The starting design was a 116-residue nanobody modelled against a CoA-binding domain-containing protein from Rhodobacterales, where it sat across several loops and the adjoining helices. All structures and binding effects described here are computational estimates, and none was checked by experiment.

Target sequence: MLENPSDAEIYDLLATPLRIALVGASLNPARASHSVGNMLAGRGHHVVGVNPGHAGTPLFGQLIVARLEDVPGPVDMVDVFRQSDALPAIVETVITQMPSVKVIWTQLDVVHEEAAARARAAGLMVIQDRCPVIEYRRLF

Starting nanobody: QLQLVESGGGLVQAGGSMRLSCAASGTIINYWIGWHRQAPGKQRELVAKIIGTFPFYDDSVKGRFTISRDNTKNTVYLQMNSLKVEDTAVYYCAAERAVSRGDIYWGQGTQVTVSS

In silico complex, binder last:
């Protein structure tokens, strides 16, 4: 079952600067991940794009990294712009290799209930099927 | 397969206004929908796009262009005011969902020509 945190919990999350790993980063301005990542960086979040094909290229004020586990330093939130079937592997990487991560956030129409349940059982907050642009305007 | 059809282009004097429409063949609710333009000999560039009711604009058009949508008609509009000769281009409607490897759906384009 889709089980998102309350509006108050999402507000509190977004109200503080976060270190974000953005999976599915793109250099193409037509892509949602490009617009959302720039918006998050413009609000003072530290955003590292993850894209194997563009590692080392500047984006969001940081360098793109090839793999999620390559993001330097602690990561607070993983923001997912990948198809829903990519979620189990992303969740497993977070649980086994990225102990600082507290939140997994998936974009509109990205939902995987089993992966989300796995992440919640490991103590993570999971937000699914949400766009930070919409949540900022709705909650702030 | 989402299909997009642009309309409303044509010839306009500098300083004038024009409204473009993009009709979609199905629901656009969870789509990022927007407008790109391509001037002769240049690469296609983003003009504006919208998710929900929340617009994003290229700096070159902020304050002059307004993007909007009507979900009951599955249509996105671009109101272009204070047009300049450098706005001359073919304008393309584009739609995509929030996955980085998903298809981007493109319309056929509509010509906008701004004369001095």
């Amino acid at each position: 079952m889709l089980e998102n945190p309350s509006d108050a919990e999402i507000y509190d999350l977004l109200a503080t600067p976060l270190r974000i790993a953005l999976v599915g980063a793109s250099l193409n301005p037509a892509r949602a991940s490009h617009s959302v990542g720039n918006m998050l960086a413009g609000r003072g979040h530290h955003v590292v794009g993850v894209n194997p094909g563009h590692a080392g290229t500047p984006l969001f004020g940081q360098l793109i990294v090839a793999r999620l586990e390559d993001v330097p330093g602690p990561v607070d939130m993983v923001d997912v712009f990948r198809q829903s079937d990519a979620l189990p592997a992303i969740v497993e990487t977070v649980i086994t290799q990225m102990p600082s991560v507290k939140v997994i956030w998936t974009q509109l129409d990205v939902v995987h209930e089993e992966a989300a349940a796995r992440a919640r059982a490991a103590g993570l907050m999971v937000i699914q099927d949400r766009c930070p642009v919409i949540e900022y305007r709705r909650l702030f | 397969q989402l299909q997009l059809v642009e309309s409303g282009g044509g010839l306009v004097q500098a300083g004038g206004s024009m409204r473009l429409s993009c009709a979609a063949s199905g629901t656009i609710i969870n789509y990022w929908i927007g407008w790109h333009r391509q001037a002769p000999g240049k690469q296609r560039e983003l003009v504006a796009k919208i998710i929900g009711t929340f617009p994003f604009y290229d700096d070159s058009v902020k304050g002059r262009f307004t993007i909007s949508r009507d979900n009951t008609k599955n249509t996105v509009y671009l109101q272009m005011n204070s047009l300049k000769v450098e706005d001359t281009a073919v304008y393309y409607c584009a739609a995509e969902r929030a996955v980085s490897r998903g298809d981007i759906y493109w319309g056929q384009g509509t010509q906008v020509t701004v004369s001095s």

Residues are numbered sequentially along each chain, without an antibody numbering scheme. In the binder's first complementarity-determining region (CDR1), Asn30 met target Asp109, and Trp32 lay on target Ala32, Ser35 and Val36. From CDR2, Ile51, Phe54 and Phe56 gathered around target Val133, while Lys49 hydrogen-bonded to target Ser35 and nearby backbone. CDR3 ran past target Arg31, Phe81 and Arg82, and framework residues His36 and Leu46 rested on target Ala30 and Pro29.

Each variant was made from, and compared with, the best design up to that point, called the template. The starting design was the first template.

## Variant 1: position 30

The CDR1 edit p.Asn30Ser greatly reduced predicted binding. Asn30 had lain against target Asp109 and hydrogen-bonded to it, whereas the serine variant could not be placed reliably on the target. Serine can also donate a hydrogen bond, but its shorter side chain may not have reached the carboxylate.

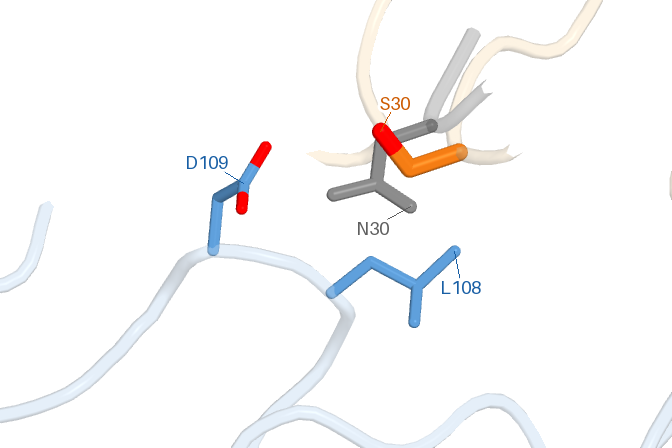
The p.Asn30Ser edit, with the old side chain in gray, the new one in orange, and target Leu108 and Asp109 in blue. The close-ups each come from a single predicted structure, whose polar contacts are dashed; the description keeps to bonds found in a majority of the models.

## Variant 2: positions 56 and 104

Combining p.Phe56Ile with p.Ile104Asp gave a much poorer predicted binder. In the template, Phe56 touched target Ser35 and Val133, and Ile104 leaned on target Arg31. Although aspartate might in principle pair with that arginine, no dependable binding arrangement emerged. The loss could not be assigned to either edit alone.

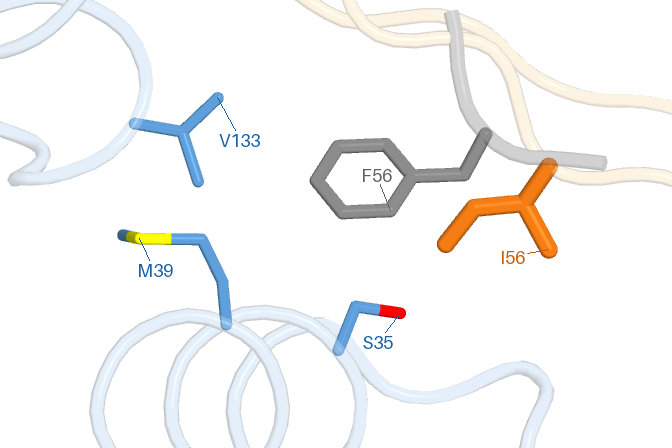
The p.Phe56Ile edit beside target Ser35, Met39 and Val133.

## Variant 3: position 98

With p.Ala98Tyr in CDR3, the modelled interaction became far weaker. The methyl group of Ala98 had fitted against target Phe81 and Gln107; with tyrosine, the nanobody's placement was uncertain. There was probably too little room for an aromatic ring.

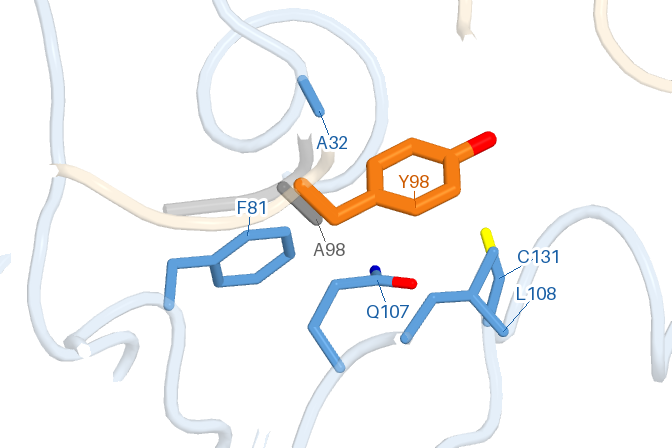
The p.Ala98Tyr edit among target Ala32, Phe81, Gln107, Leu108 and Cys131.

## Variant 4: position 56

The CDR2 edit p.Phe56Tyr sharply reduced predicted binding. Tyrosine retained the ring that had met target Ser35 and Val133, yet the complex was no longer well defined. The added hydroxyl may have crowded the site or been buried without a hydrogen-bonding partner.

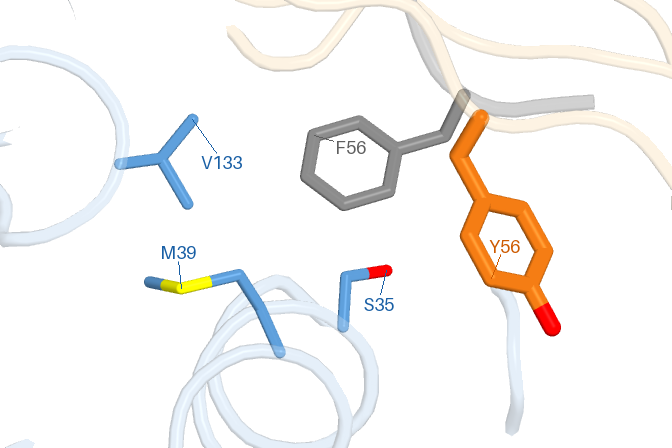
Target Ser35, Met39 and Val133 around the p.Phe56Tyr edit.

## Variant 5: position 102

Introducing p.Gly102Tyr into CDR3 made a poorer predicted binder. The backbone of Gly102 had hydrogen-bonded to target Arg31, and the variant's model was too uncertain to show whether that bond survived. Glycine permits backbone angles that other residues disfavor, so tyrosine may have distorted the loop.

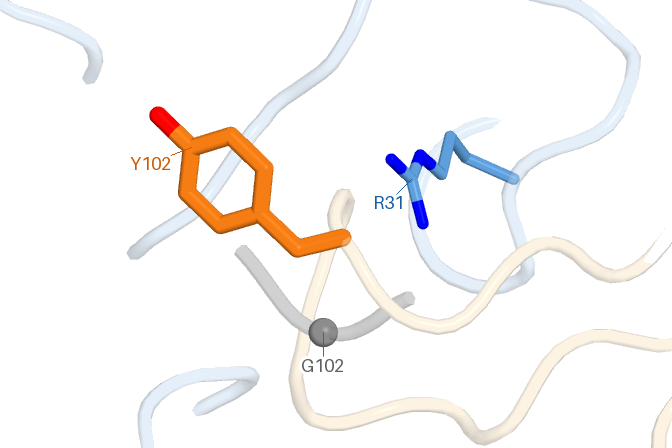
The p.Gly102Tyr edit next to target Arg31.

## Variant 6: position 104

After p.Ile104Leu in CDR3, the modelled interaction was much weaker. Ile104 had rested against target Arg31, but the leucine variant found no clear seat on the target. Because these side chains are isomers of similar hydrophobicity, the position of the branch probably mattered, either for packing or for loop shape.

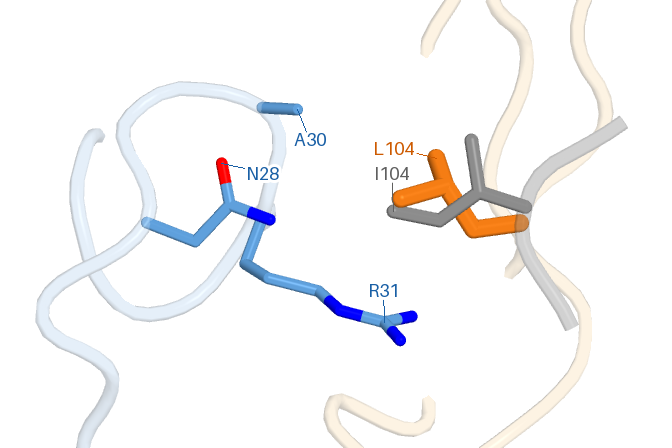
The p.Ile104Leu edit near target Asn28, Ala30 and Arg31.

## Variant 7: position 103

The CDR3 edit p.Asp103Pro improved predicted binding, and this variant became the template. Aspartate and proline each only grazed target Arg31, so direct contacts did not explain the gain. Proline restricts backbone rotation and may have steadied the loop in a shape suited to the target.

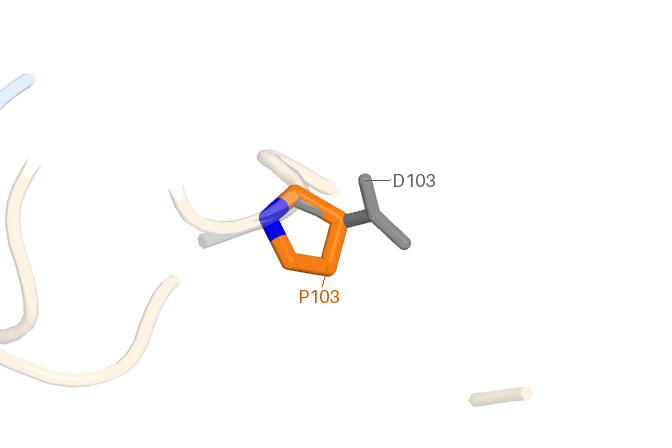
The p.Asp103Pro edit, with no target residue near enough to be drawn.

## Variant 8: position 100

With p.Ser100Glu in CDR3, predicted binding was essentially unchanged, and the template kept its serine. Both residues touched target Gly24 and shared a backbone-to-backbone hydrogen bond with target Phe81. Glutamate added contact with target Ser26 but gave up serine's side-chain bond to the Phe81 backbone. The gain and loss may have roughly cancelled.

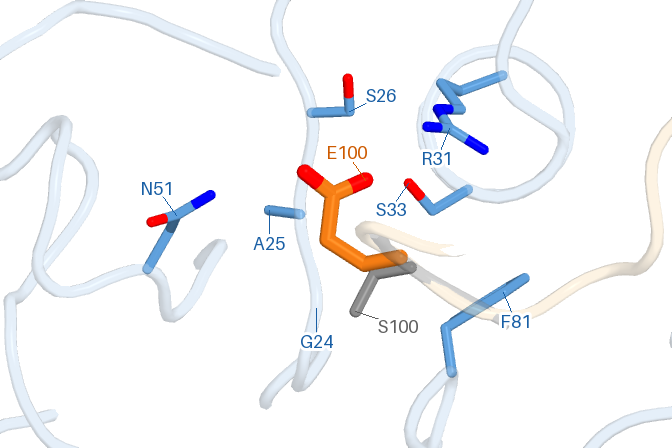
The p.Ser100Glu edit among target residues including Gly24, Ser26, Ser33 and Phe81.

## Variant 9: position 56

The variant carrying p.Phe56His was a far poorer predicted binder. Phenylalanine's contacts with target Ser35 and Val133 gave way to a complex that could not be modelled with confidence. Histidine is also flat and aromatic, but its smaller, more polar ring was probably a worse partner for the valine.

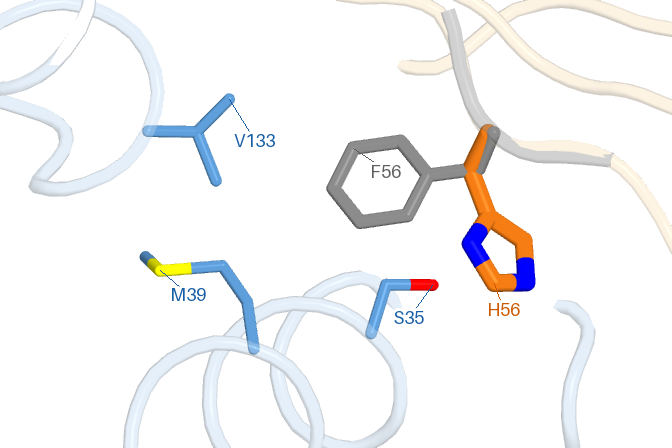
The p.Phe56His variant laid onto the template's pose, beside target Ser35, Met39 and Val133.

## Variant 10: position 56

At the same site, p.Phe56Leu made the modelled interaction much weaker. No reliable arrangement replaced the one in which the ring lay on target Ser35 and Val133. Since leucine is also nonpolar, the result suggested that phenylalanine's reach and flat shape counted as well as its hydrophobicity.

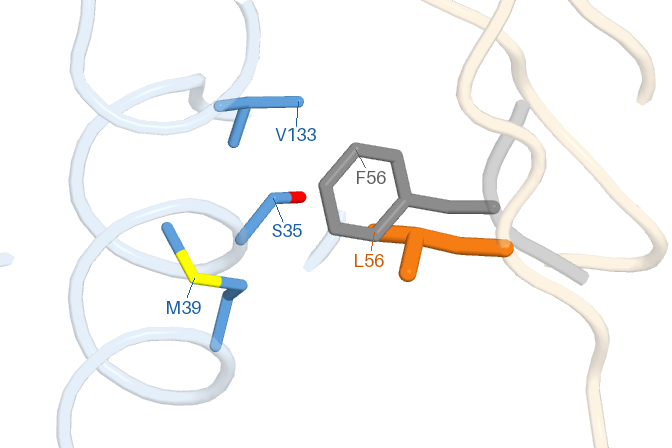
The p.Phe56Leu edit with target Ser35, Met39 and Val133.

## Variant 11: positions 56 and 100

Together, p.Phe56Ile and p.Ser100Trp greatly reduced predicted binding. They removed the ring beside target Ser35 and Val133 and the hydroxyl bonded to the backbone of target Phe81, leaving the binding geometry unresolved. Tryptophan may have been too bulky, but the other results at position 56 suggested that losing phenylalanine could have been enough.

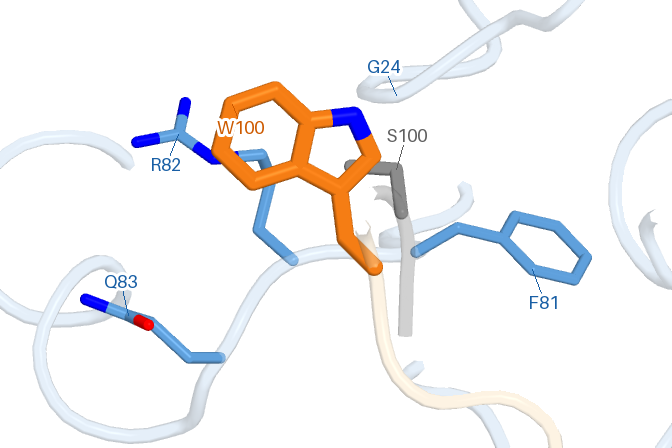
The p.Ser100Trp edit near target Gly24, Phe81, Arg82 and Gln83.

## Variant 12: position 30

The edit p.Asn30Ala produced a much poorer predicted binder. Alanine lacked the amide that had hydrogen-bonded to target Asp109, and the nanobody had no well-defined position. Like the serine result, this pointed to a need for a polar group at a particular distance from the backbone.

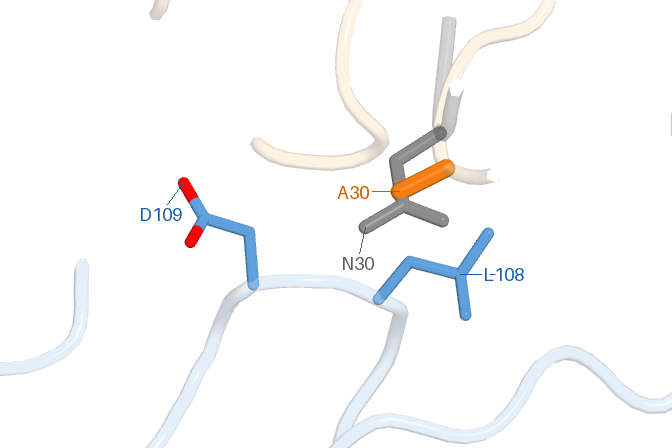
Target Leu108 and Asp109 beside the p.Asn30Ala edit.

## Variant 13: positions 51 and 97

When p.Ile51Leu was paired with p.Arg97Glu, the modelled interaction became far weaker. Ile51 in CDR2 had nestled against target Leu108, Val133 and Ile134, and Arg97 in CDR3 had formed a salt bridge with target Asp109. The variant's contacts could not be established. Repulsion between glutamate and that aspartate was a plausible cause, though altered packing by leucine could not be excluded.

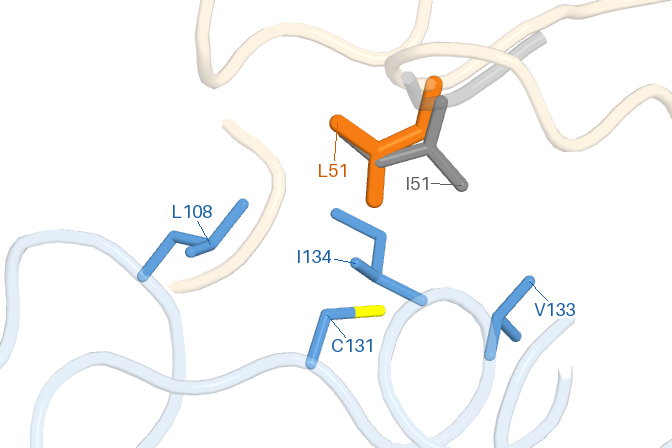
The p.Ile51Leu edit, with the variant laid onto the template's pose, near target Leu108, Cys131, Val133 and Ile134.

## Variant 14: positions 30 and 102

With p.Asn30Met and p.Gly102Pro, predicted binding was severely reduced. The original residues had hydrogen-bonded to target Asp109 and Arg31, respectively, and the variant yielded no trustworthy complex. Methionine cannot replace the amide's hydrogen bond, and proline may have bent the CDR3 backbone away from its partner. Either or both could have been responsible.

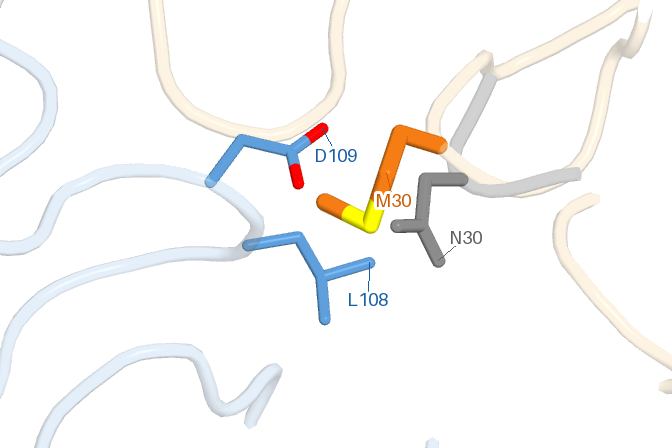
The p.Asn30Met edit, with the variant superimposed on the template's pose, beside target Leu108 and Asp109.

## Variant 15: positions 52 and 100

Combining p.Gly52Ser with p.Ser100Thr gave a better predicted binder, and both edits joined Pro103 in the template. In CDR2, Gly52 had made no consistent contact, whereas Ser52 touched target Ile134.

Thr100 preserved the contact with target Gly24 and the backbone-to-backbone bond with target Phe81. Its hydroxyl bonded to target Ser33 and the Gly24 backbone, where serine's had bonded to the Phe81 backbone. The extra methyl may have turned the hydroxyl toward these partners, but neither edit was tested alone, so their shares of the gain remained unknown.

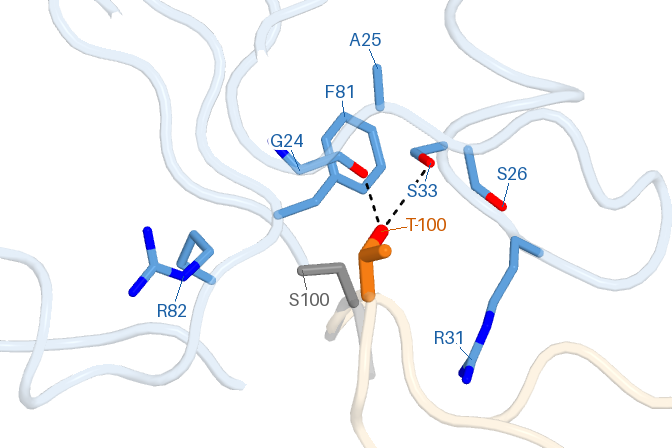
The p.Ser100Thr edit among target residues including Gly24, Arg31, Ser33 and Phe81.

## Variant 16: positions 32 and 98

The pair p.Trp32Asp and p.Ala98Arg left the modelled interaction much weaker. Trp32 had covered target Ala32, Ser35 and Val36, and Ala98 had sat against target Phe81 and Gln107; afterward, no convincing fit was found. Both edits brought charge to largely nonpolar contacts, one removing a broad ring and the other adding bulk. Each was a plausible cause.

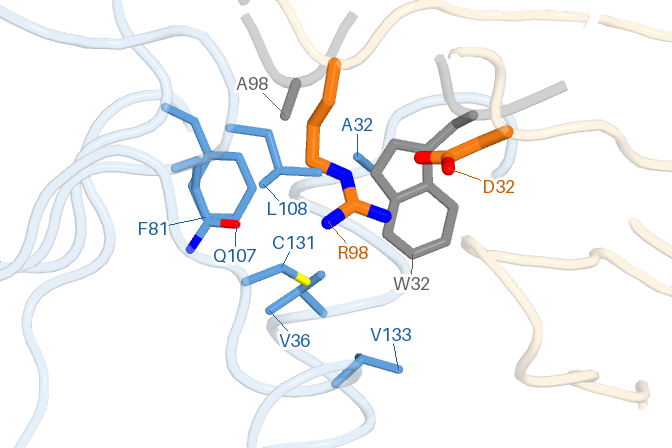
The p.Trp32Asp and p.Ala98Arg edits with target residues including Ala32, Val36, Phe81 and Gln107.

## Variant 17: position 101

The CDR3 edit p.Arg101Asp greatly improved predicted binding and was carried into the template. Arg101 had hydrogen-bonded to target Asn51 and, in the starting model, had lain near the like charge of target Arg82. Asp101 instead formed a salt bridge with Arg82, lay against both it and target Gln83, and made hydrogen bonds with Gln83.

Elsewhere, binder Phe54, Phe56 and Val99 gained contact with target Val133, Ser35 and Phe81, respectively. Matching the local charge probably allowed the wider interface to settle more closely.

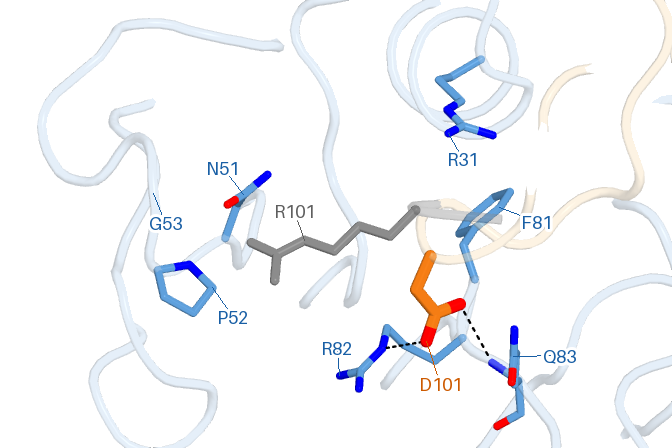
The p.Arg101Asp edit near target residues including Asn51, Phe81, Arg82 and Gln83.

## Variant 18: positions 30 and 56

The variant with p.Asn30Gln and p.Phe56Leu was a poorer predicted binder, so the template stood. Asn30 had touched target Leu108 and hydrogen-bonded to target Asp109, but the longer Gln30 held no steady contact. Leu56 only brushed target Ser35 and Arg137, losing the ring's contact with target Val133.

Binder Leu46, Phe54 and Ala98 also lost their packing against target Pro29, Val133 and Phe81, respectively. New contacts from binder Trp32, Pro55 and Glu96 apparently did not compensate. The effects of the two edits could not be separated.

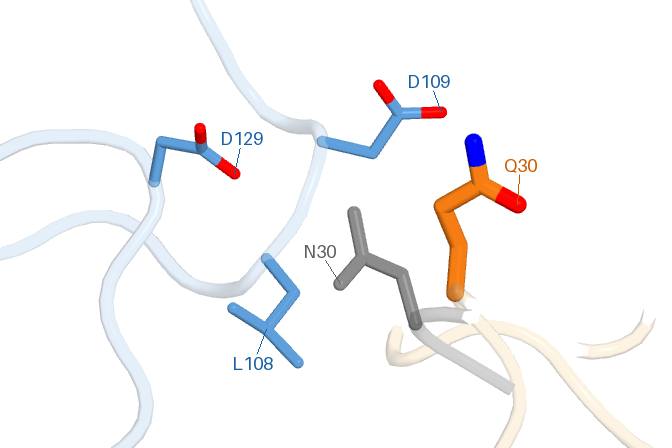
The p.Asn30Gln edit beside target Leu108, Asp109 and Asp129.

## The resulting design

The best design was variant 17, which carried p.Gly52Ser, p.Ser100Thr, p.Arg101Asp and p.Asp103Pro. It was a far better predicted binder than the starting nanobody, and its interface was modelled with confidence.

Final sequence: QLQLVESGGGLVQAGGSMRLSCAASGTIINYWIGWHRQAPGKQRELVAKIISTFPFYDDSVKGRFTISRDNTKNTVYLQMNSLKVEDTAVYYCAAERAVTDGPIYWGQGTQVTVSS

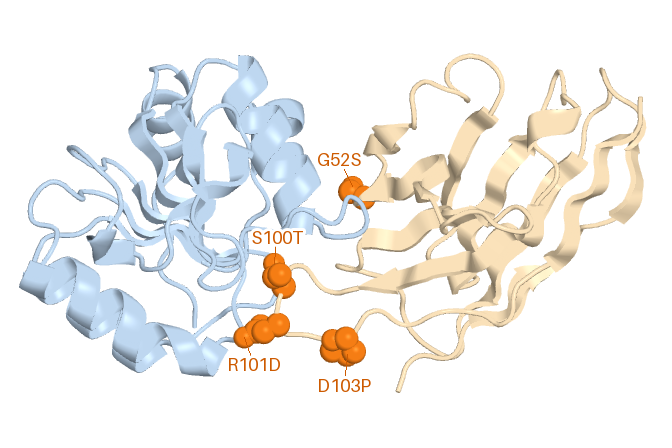
The whole final complex, with the target in pale blue, the binder in pale orange, and side chains that differ from the start as orange spheres.

## What this target wants from a binder

The predictions favored charges matched to their local partners. The clearest gain came from aspartate at binder position 101, opposite target Arg82. The final model also retained salt bridges from binder Glu96 to target Arg31 and from binder Arg97 to target Asp109. Beside that same aspartate, binder Asn30 appeared to offer an amide of suitable length, and every replacement, alone or paired, reduced predicted binding.

On the target's helices, the favored designs presented binder Trp32, Ile51, Phe54 and Phe56. The evidence was firmest for the plain aromatic ring of Phe56, which outperformed tyrosine, histidine and leucine. Trp32 and Ile51 were changed only alongside other edits, and Phe54 was never varied.

Within CDR3, the models favored a small residue at 98, glycine at 102, proline at 103 and isoleucine at 104. The small hydroxyl-bearing residues Thr100 and, in CDR2, Ser52 were favored as a pair. The predictions argued against bulk at binder positions 98 and 102, positive charge facing target Arg82, and the assumption that a chemically similar residue would fit equally well at 30, 56 or 104.